The target is the flagellar protein FliT, from Pseudomonadota.

Target sequence: MNSLELISLYENVAVITGNMLEAARSGNWELLEQLENDCSSRVQTIRESEIPFDLPADMRDKKVRIIKKILADDKEIRDITEPWMAQLSDLMKNSSTNRKLSNAYGAGSSA

Starting nanobody: QVQLQESGGGLVQAGGSLRLSCAASGTDDRILVAGWYRQAPGKEREFVAAIGLFGRTKYADSVKGRFTISRDNAKNTVYLQMNSLKPEDTAVYYCAVIAAKLGSLEPYAYWGQGTQVTVSS

All structures and outcomes described here were computed, and none was measured in a lab.

## Step 1: V97T

With V97T in the nanobody's CDR3, computed binding stayed about level. Valine only grazed FliT's L88, and the similarly shaped threonine did the same. Elsewhere, binder Y37 lost its hydrogen bond to target S89, and binder A50 left target M85, at no evident cost. The starting design remained the best so far.

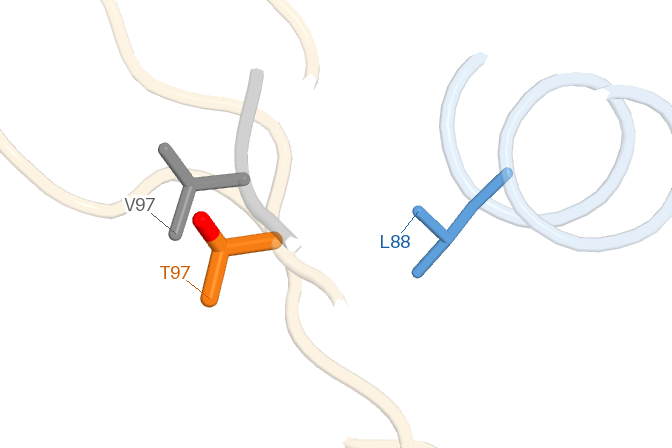
V97T beside target L88, with the old side chain in gray, the new one in orange and the target in blue. Only one of the repeated predictions is pictured each time, with dashes for its possible hydrogen bonds; the discussion ignores those that don't recur across predictions.

## Step 2: I98V/P107F

The CDR3 pair I98V/P107F sent computed binding down. I98 had rested against FliT's W84, Q87 and L88, with P107 also against W84, but the variant could not be placed reliably. A shorter side chain at 98 may have left a gap, or the new ring at 107 may have crowded the site. Neither change was kept.

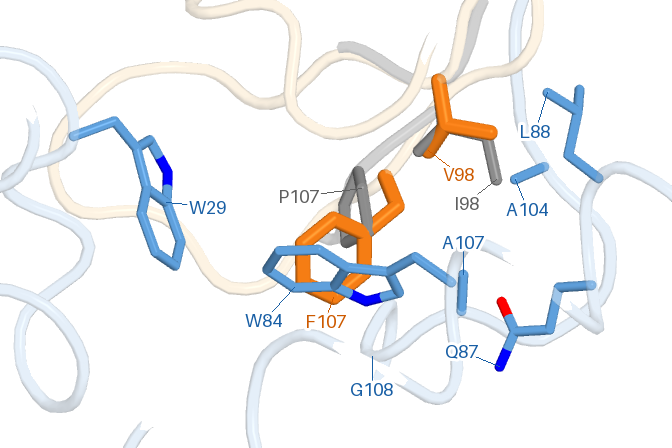
I98V/P107F laid onto the earlier design's pose, with target residues including W29, W84, Q87 and L88.

## Step 3: Y108D

Y108D, also in CDR3, made little difference to computed binding and was set aside. The tyrosine had leaned on FliT's N103, while aspartate found no lasting partner. Other contacts came and went, with binder A109 reaching target L91 and binder W111 leaving target M92. The ring at 108 seemed dispensable.

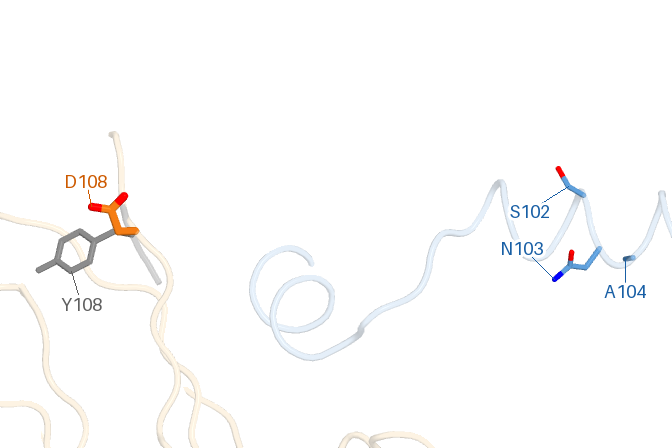
Y108D near target S102, N103 and A104.

## Step 4: L105N

Computed binding held steady after the CDR3 change L105N. Leucine had lain against FliT's W29, whereas asparagine hydrogen-bonded to the target backbone at R25 and G27. The polar contacts may have made up for the lost hydrophobic one, but with no net gain, leucine stayed.

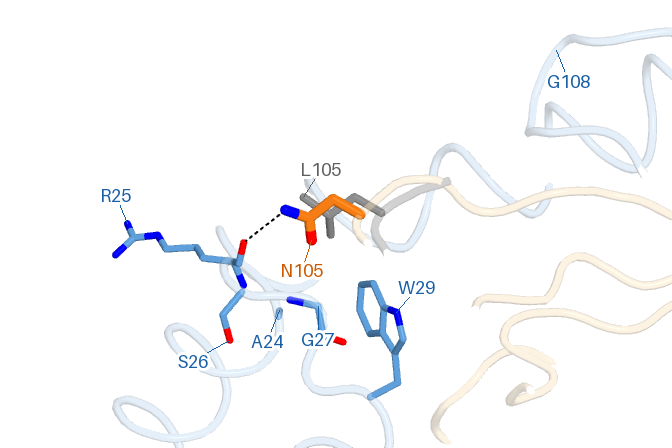
L105N with target R25, G27, W29 and their neighbors.

## Step 5: G35I

G35I, in CDR1, lowered computed binding and was dropped. Glycine had been just within reach of FliT's L88, and with isoleucine the complex had no dependable arrangement. Glycine has only a hydrogen for a side chain, so this spot plausibly lacked room for a bulky, branched group.

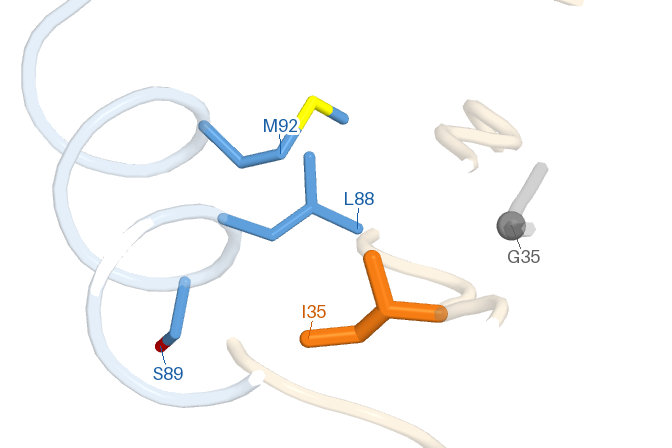
G35I near target L88, S89 and M92.

## Step 6: L102Y

Next came L102Y in CDR3, which left computed binding much as it was. Leucine had touched FliT's E30, and tyrosine settled against the target's N28 instead. The binder's K58, N73 and W111 each gave up some packing. The ring appeared to offer only a change of partner, and it was not adopted.

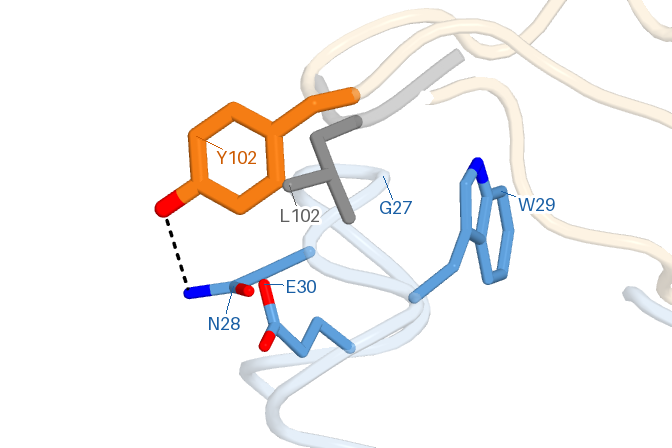
L102Y alongside target G27, N28, W29 and E30.

## Step 7: I98P/G103D

With I98P/G103D in CDR3, computed binding fell sharply, and the pair was discarded. I98 had supplied packing against FliT's W84, Q87 and L88, while G103 made a backbone-to-backbone hydrogen bond with target G27. No trustworthy pose emerged for the variant. Adding proline and removing glycine both restrict a backbone, so either could have distorted the loop.

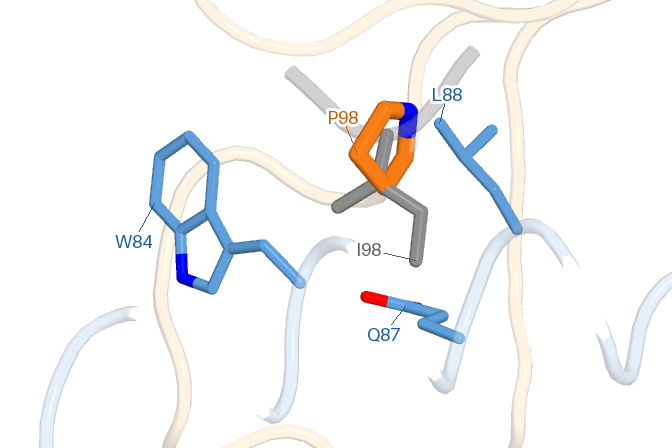
I98P next to target W84, Q87 and L88.

## Step 8: K58R/K101R

K58R/K101R, in CDR2 and CDR3 respectively, hardly moved computed binding. Position 58 still sat against FliT's M85, and position 101 still only skimmed the target's G27 and W29. Both swaps preserved a long, positively charged side chain, which probably explains the similar result. They were not carried forward.

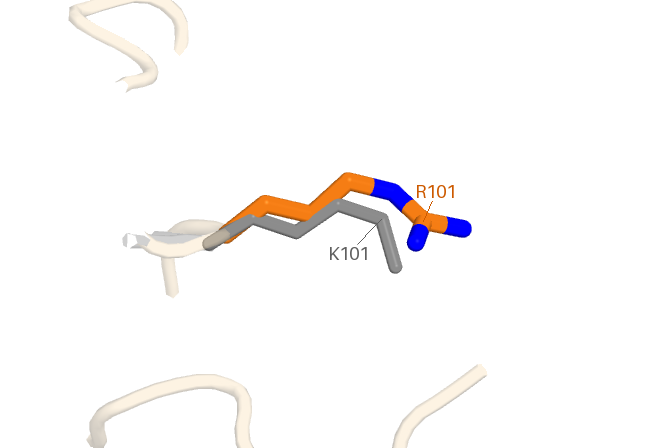
K101R, with no target residue close enough to be drawn.

## Step 9: I51P/F54T

The CDR2 changes I51P/F54T brought a steep drop in computed binding and were rejected. I51 had scarcely met FliT's M85, but F54 had nestled among the target's M20, L32, E36 and I77. The variant's placement was uncertain. Small, polar threonine would be expected to cover that largely hydrophobic patch poorly, though proline might also have disrupted the strand leading into the loop.

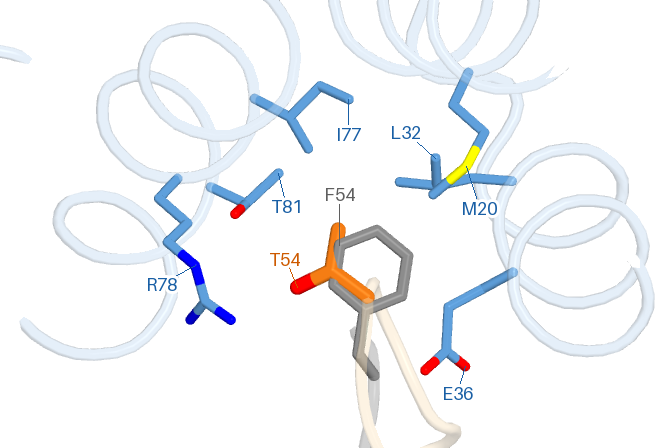
F54T among target residues including M20, L32, E36 and I77.

## Step 10: I51Y/S104W

Computed binding went down with I51Y/S104W, spanning CDR2 and CDR3. I51 had been marginal to the interface, while S104 had formed a backbone hydrogen bond with FliT's W29. Either large ring might have disturbed its loop, but without a reliable pose, the contacts could not settle the cause. The pair was dropped.

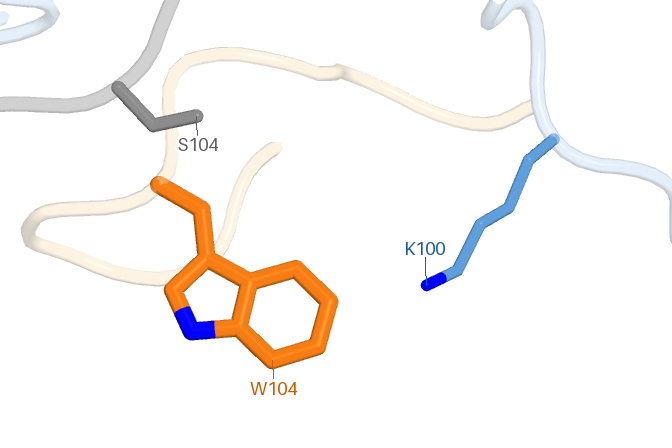
S104W with target K100.

## Step 11: V33I/I98T

Combining changes in CDR1 and CDR3, V33I/I98T reduced computed binding and was not retained. V33 had contacted FliT's W84 and M85, and I98 had covered W84, Q87 and L88 on the same stretch. The variant found no convincing fit. Extra bulk at 33 or a hydroxyl at 98 may have suited this greasy surface poorly.

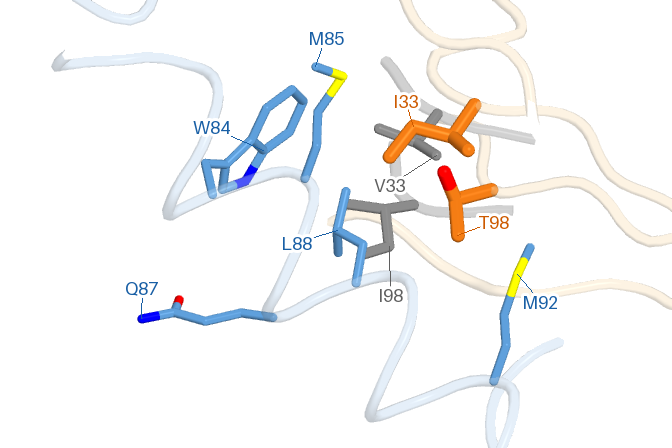
V33I/I98T with target W84, M85, Q87, L88 and M92.

## Step 12: Y108L

After Y108L in CDR3, computed binding was essentially unchanged, and the starting design was still the best so far. Like aspartate before it, leucine lost the contact with FliT's N103 and made no stable replacement. Aromatic, acidic and aliphatic residues had now fared alike, suggesting that position 108 contributed little.

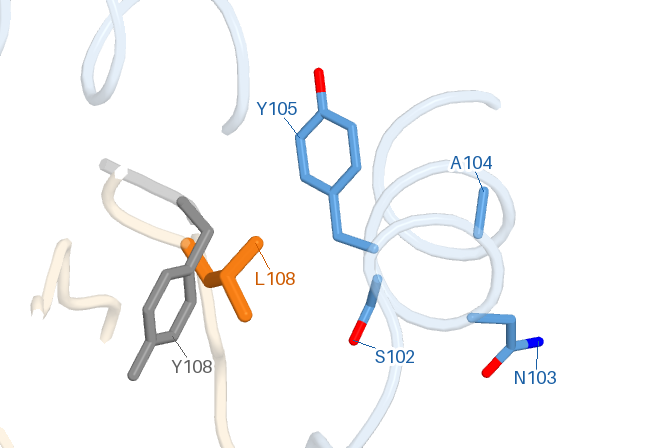
Y108L beside target S102, N103, A104 and Y105.

## Step 13: G52F/S104L

G52F/S104L, in CDR2 and CDR3, pushed computed binding down and was left behind. G52 had lightly brushed FliT's M85, and S104 had made its backbone hydrogen bond to target W29. How the variant would sit was unclear. A ring replacing glycine could have crowded CDR2, although the leucine could equally have been responsible.

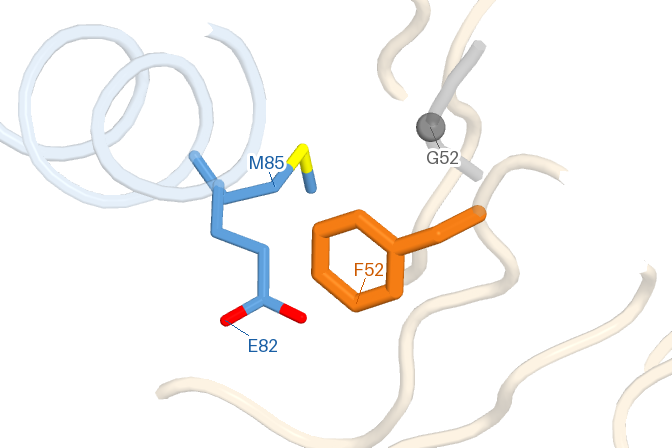
G52F near target E82 and M85.

## Step 14: R30Y

With R30Y in CDR1, computed binding went up. Arginine had lain against FliT's W29 and E30 and formed salt bridges with E30 and E33. Tyrosine gave up the charge pairing but kept the packing, extended it to E33 and hydrogen-bonded to that glutamate. In CDR2, L53 reached target T81, and F54 gained packing and a backbone hydrogen bond with target E33, while binder Y37, A50 and N73 lost contacts.

Exposed salt bridges compete with water, so a rigid ring tipped with a hydroxyl may have served this acidic patch better. The variant became the best design so far.

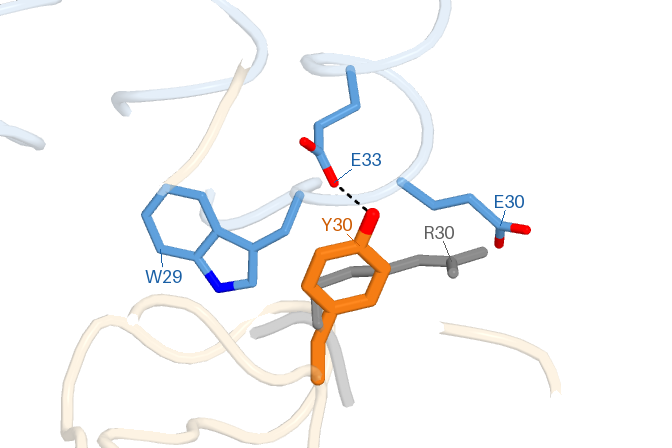
R30Y with target W29, E30 and E33.

## Step 15: P107G/A109L

Added on top of R30Y, the CDR3 pair P107G/A109L raised computed binding. Glycine retained only a trace of proline's contact with FliT's W84. At 109, alanine had hardly reached the target's L91 and L101, whereas leucine pressed against its L91 and Y105. The pose shifted: framework Y37 gained packing on target L91 and hydrogen bonds to the backbone of L88 and L91, while binder R71 lost a salt bridge to target E33.

Leucine may have filled hydrophobic space while glycine let the loop adjust, but neither was tested alone. Both joined R30Y in the best design so far.

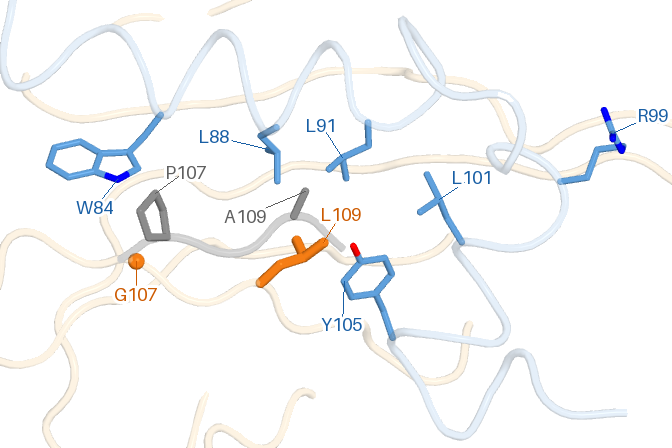
P107G/A109L with target residues including W84, L91, L101 and Y105.

## Step 16: L102P

L102P in CDR3 kept computed binding roughly flat and was not taken up. Leucine by now rested on FliT's W29, while proline only grazed the target's G27. Binder L53 picked up contact with W29, possibly compensating. As with tyrosine earlier, position 102 appeared tolerant.

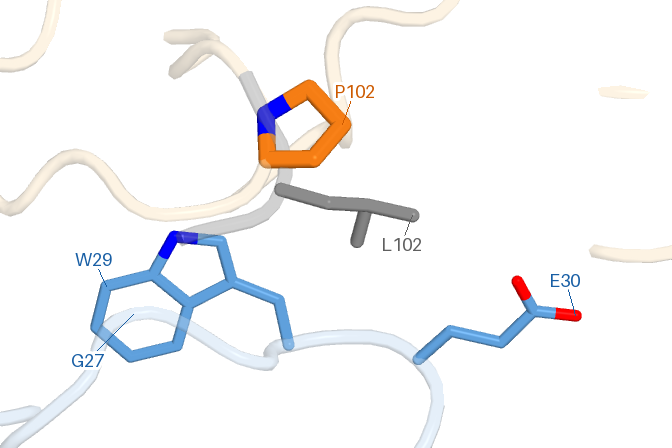
L102P near target G27, W29 and E30.

## Step 17: F54W

Computed binding declined with F54W in CDR2, so phenylalanine stayed. Tryptophan still touched FliT's L32, E36 and I77 and added T81, but it lost the packing and backbone hydrogen bond with target E33. A new salt bridge from binder E106 to target K100 did not offset the decline. The site seemed better matched to the smaller ring.

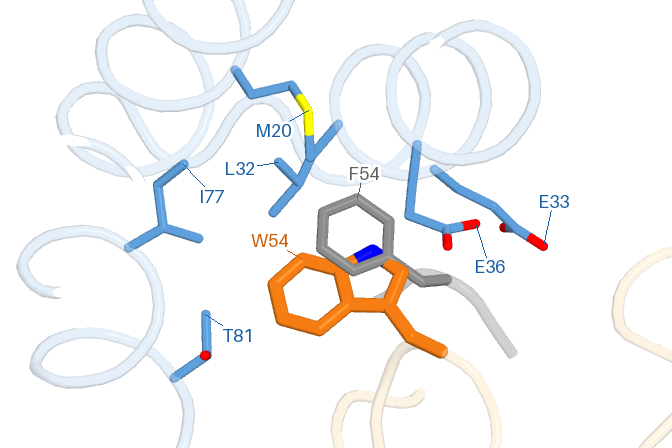
F54W among target M20, L32, E33, E36, I77 and T81.

## Step 18: L32I/G52A

L32I/G52A, in the binder's CDR1 and CDR2, took computed binding down and was not kept. The direct contacts did not explain why: position 32 still met FliT's W29 and W84, and 52 remained at the fringe of target M85. The pose moved, however, and binder L53 lost target T81 while CDR3 gained contacts. Either change may have nudged the loops into a less favorable fit.

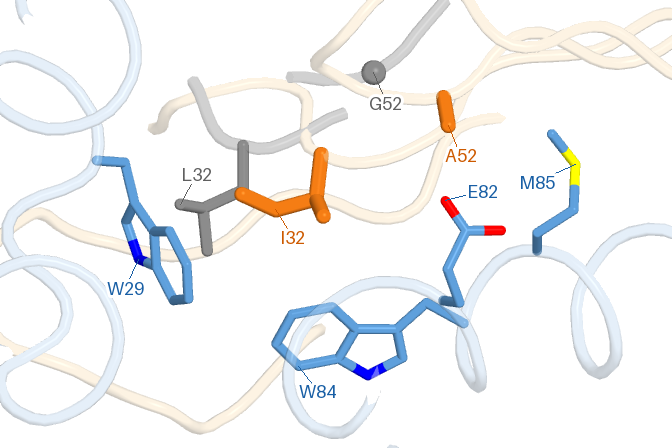
L32I/G52A with target W29, E82, W84 and M85.

## Step 19: I98F

The single CDR3 change I98F cut computed binding sharply and was discarded. Isoleucine had spanned FliT's W84 and L88, but phenylalanine held only W84. In the framework, Y37 lost its hydrogen bonds to the target backbone at S89 and L91, and F47 came away from S89. The ring was probably the wrong shape to let the neighboring surface sit closely.

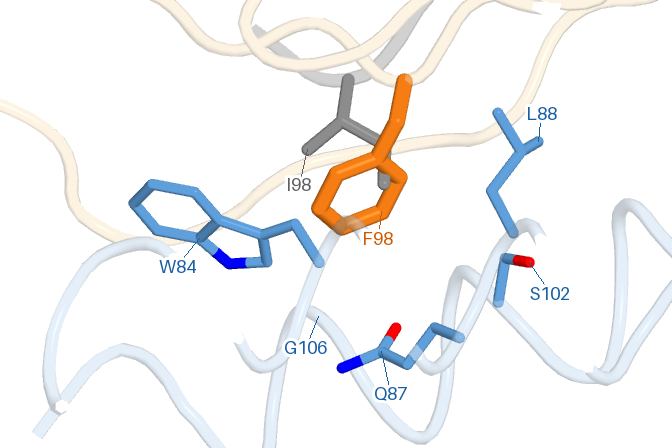
I98F with target residues including W84, Q87 and L88.

## The resulting design

The best design overall carried R30Y/P107G/A109L. Its computed binding was far above that of the starting nanobody, and its interface was predicted with moderate confidence.

Final sequence: QVQLQESGGGLVQAGGSLRLSCAASGTDDYILVAGWYRQAPGKEREFVAAIGLFGRTKYADSVKGRFTISRDNAKNTVYLQMNSLKPEDTAVYYCAVIAAKLGSLEGYLYWGQGTQVTVSS

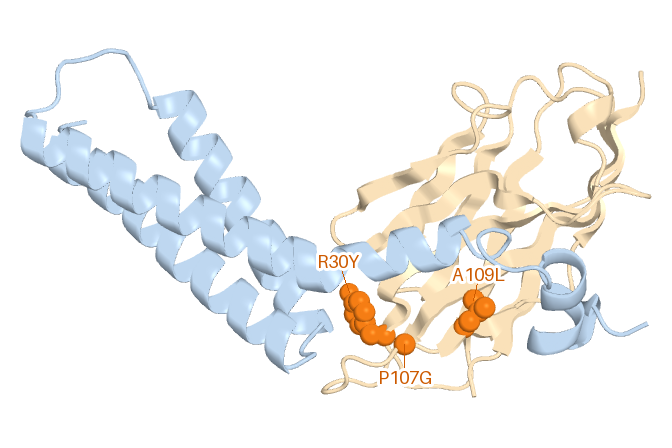
The whole final complex, with FliT in pale blue, the binder in pale orange and R30Y/P107G/A109L as orange spheres.

## What FliT wants from a binder

The predictions favored closely fitted aliphatic side chains against FliT's W84, M85, L88 and L91, supplied by binder L32, V33, I98 and L109. Leucine at 109 was favored in combination with glycine at 107. Framework Y37 and W111 extended this surface over target L91 and M92, with Y37 also hydrogen-bonding to the target backbone.

Around FliT's W29 to E36, the predictions favored aromatic rings of moderate size. Tyrosine at binder position 30 outdid arginine despite the nearby glutamates, and phenylalanine at 54 outdid tryptophan. Binder G103 and S104 added backbone hydrogen bonds to target G27 and W29, while binder positions 102, 105 and 108 tolerated quite different side chains.

The clearest thing to avoid was replacing I98: every variant that did so lowered computed binding, although only phenylalanine was tested alone. Isoleucine in place of binder G35 was also disfavored. Changes at binder 51, 52, 103 and 104 appeared only in pairs that fared worse, so they warrant caution, though their individual effects remain unknown.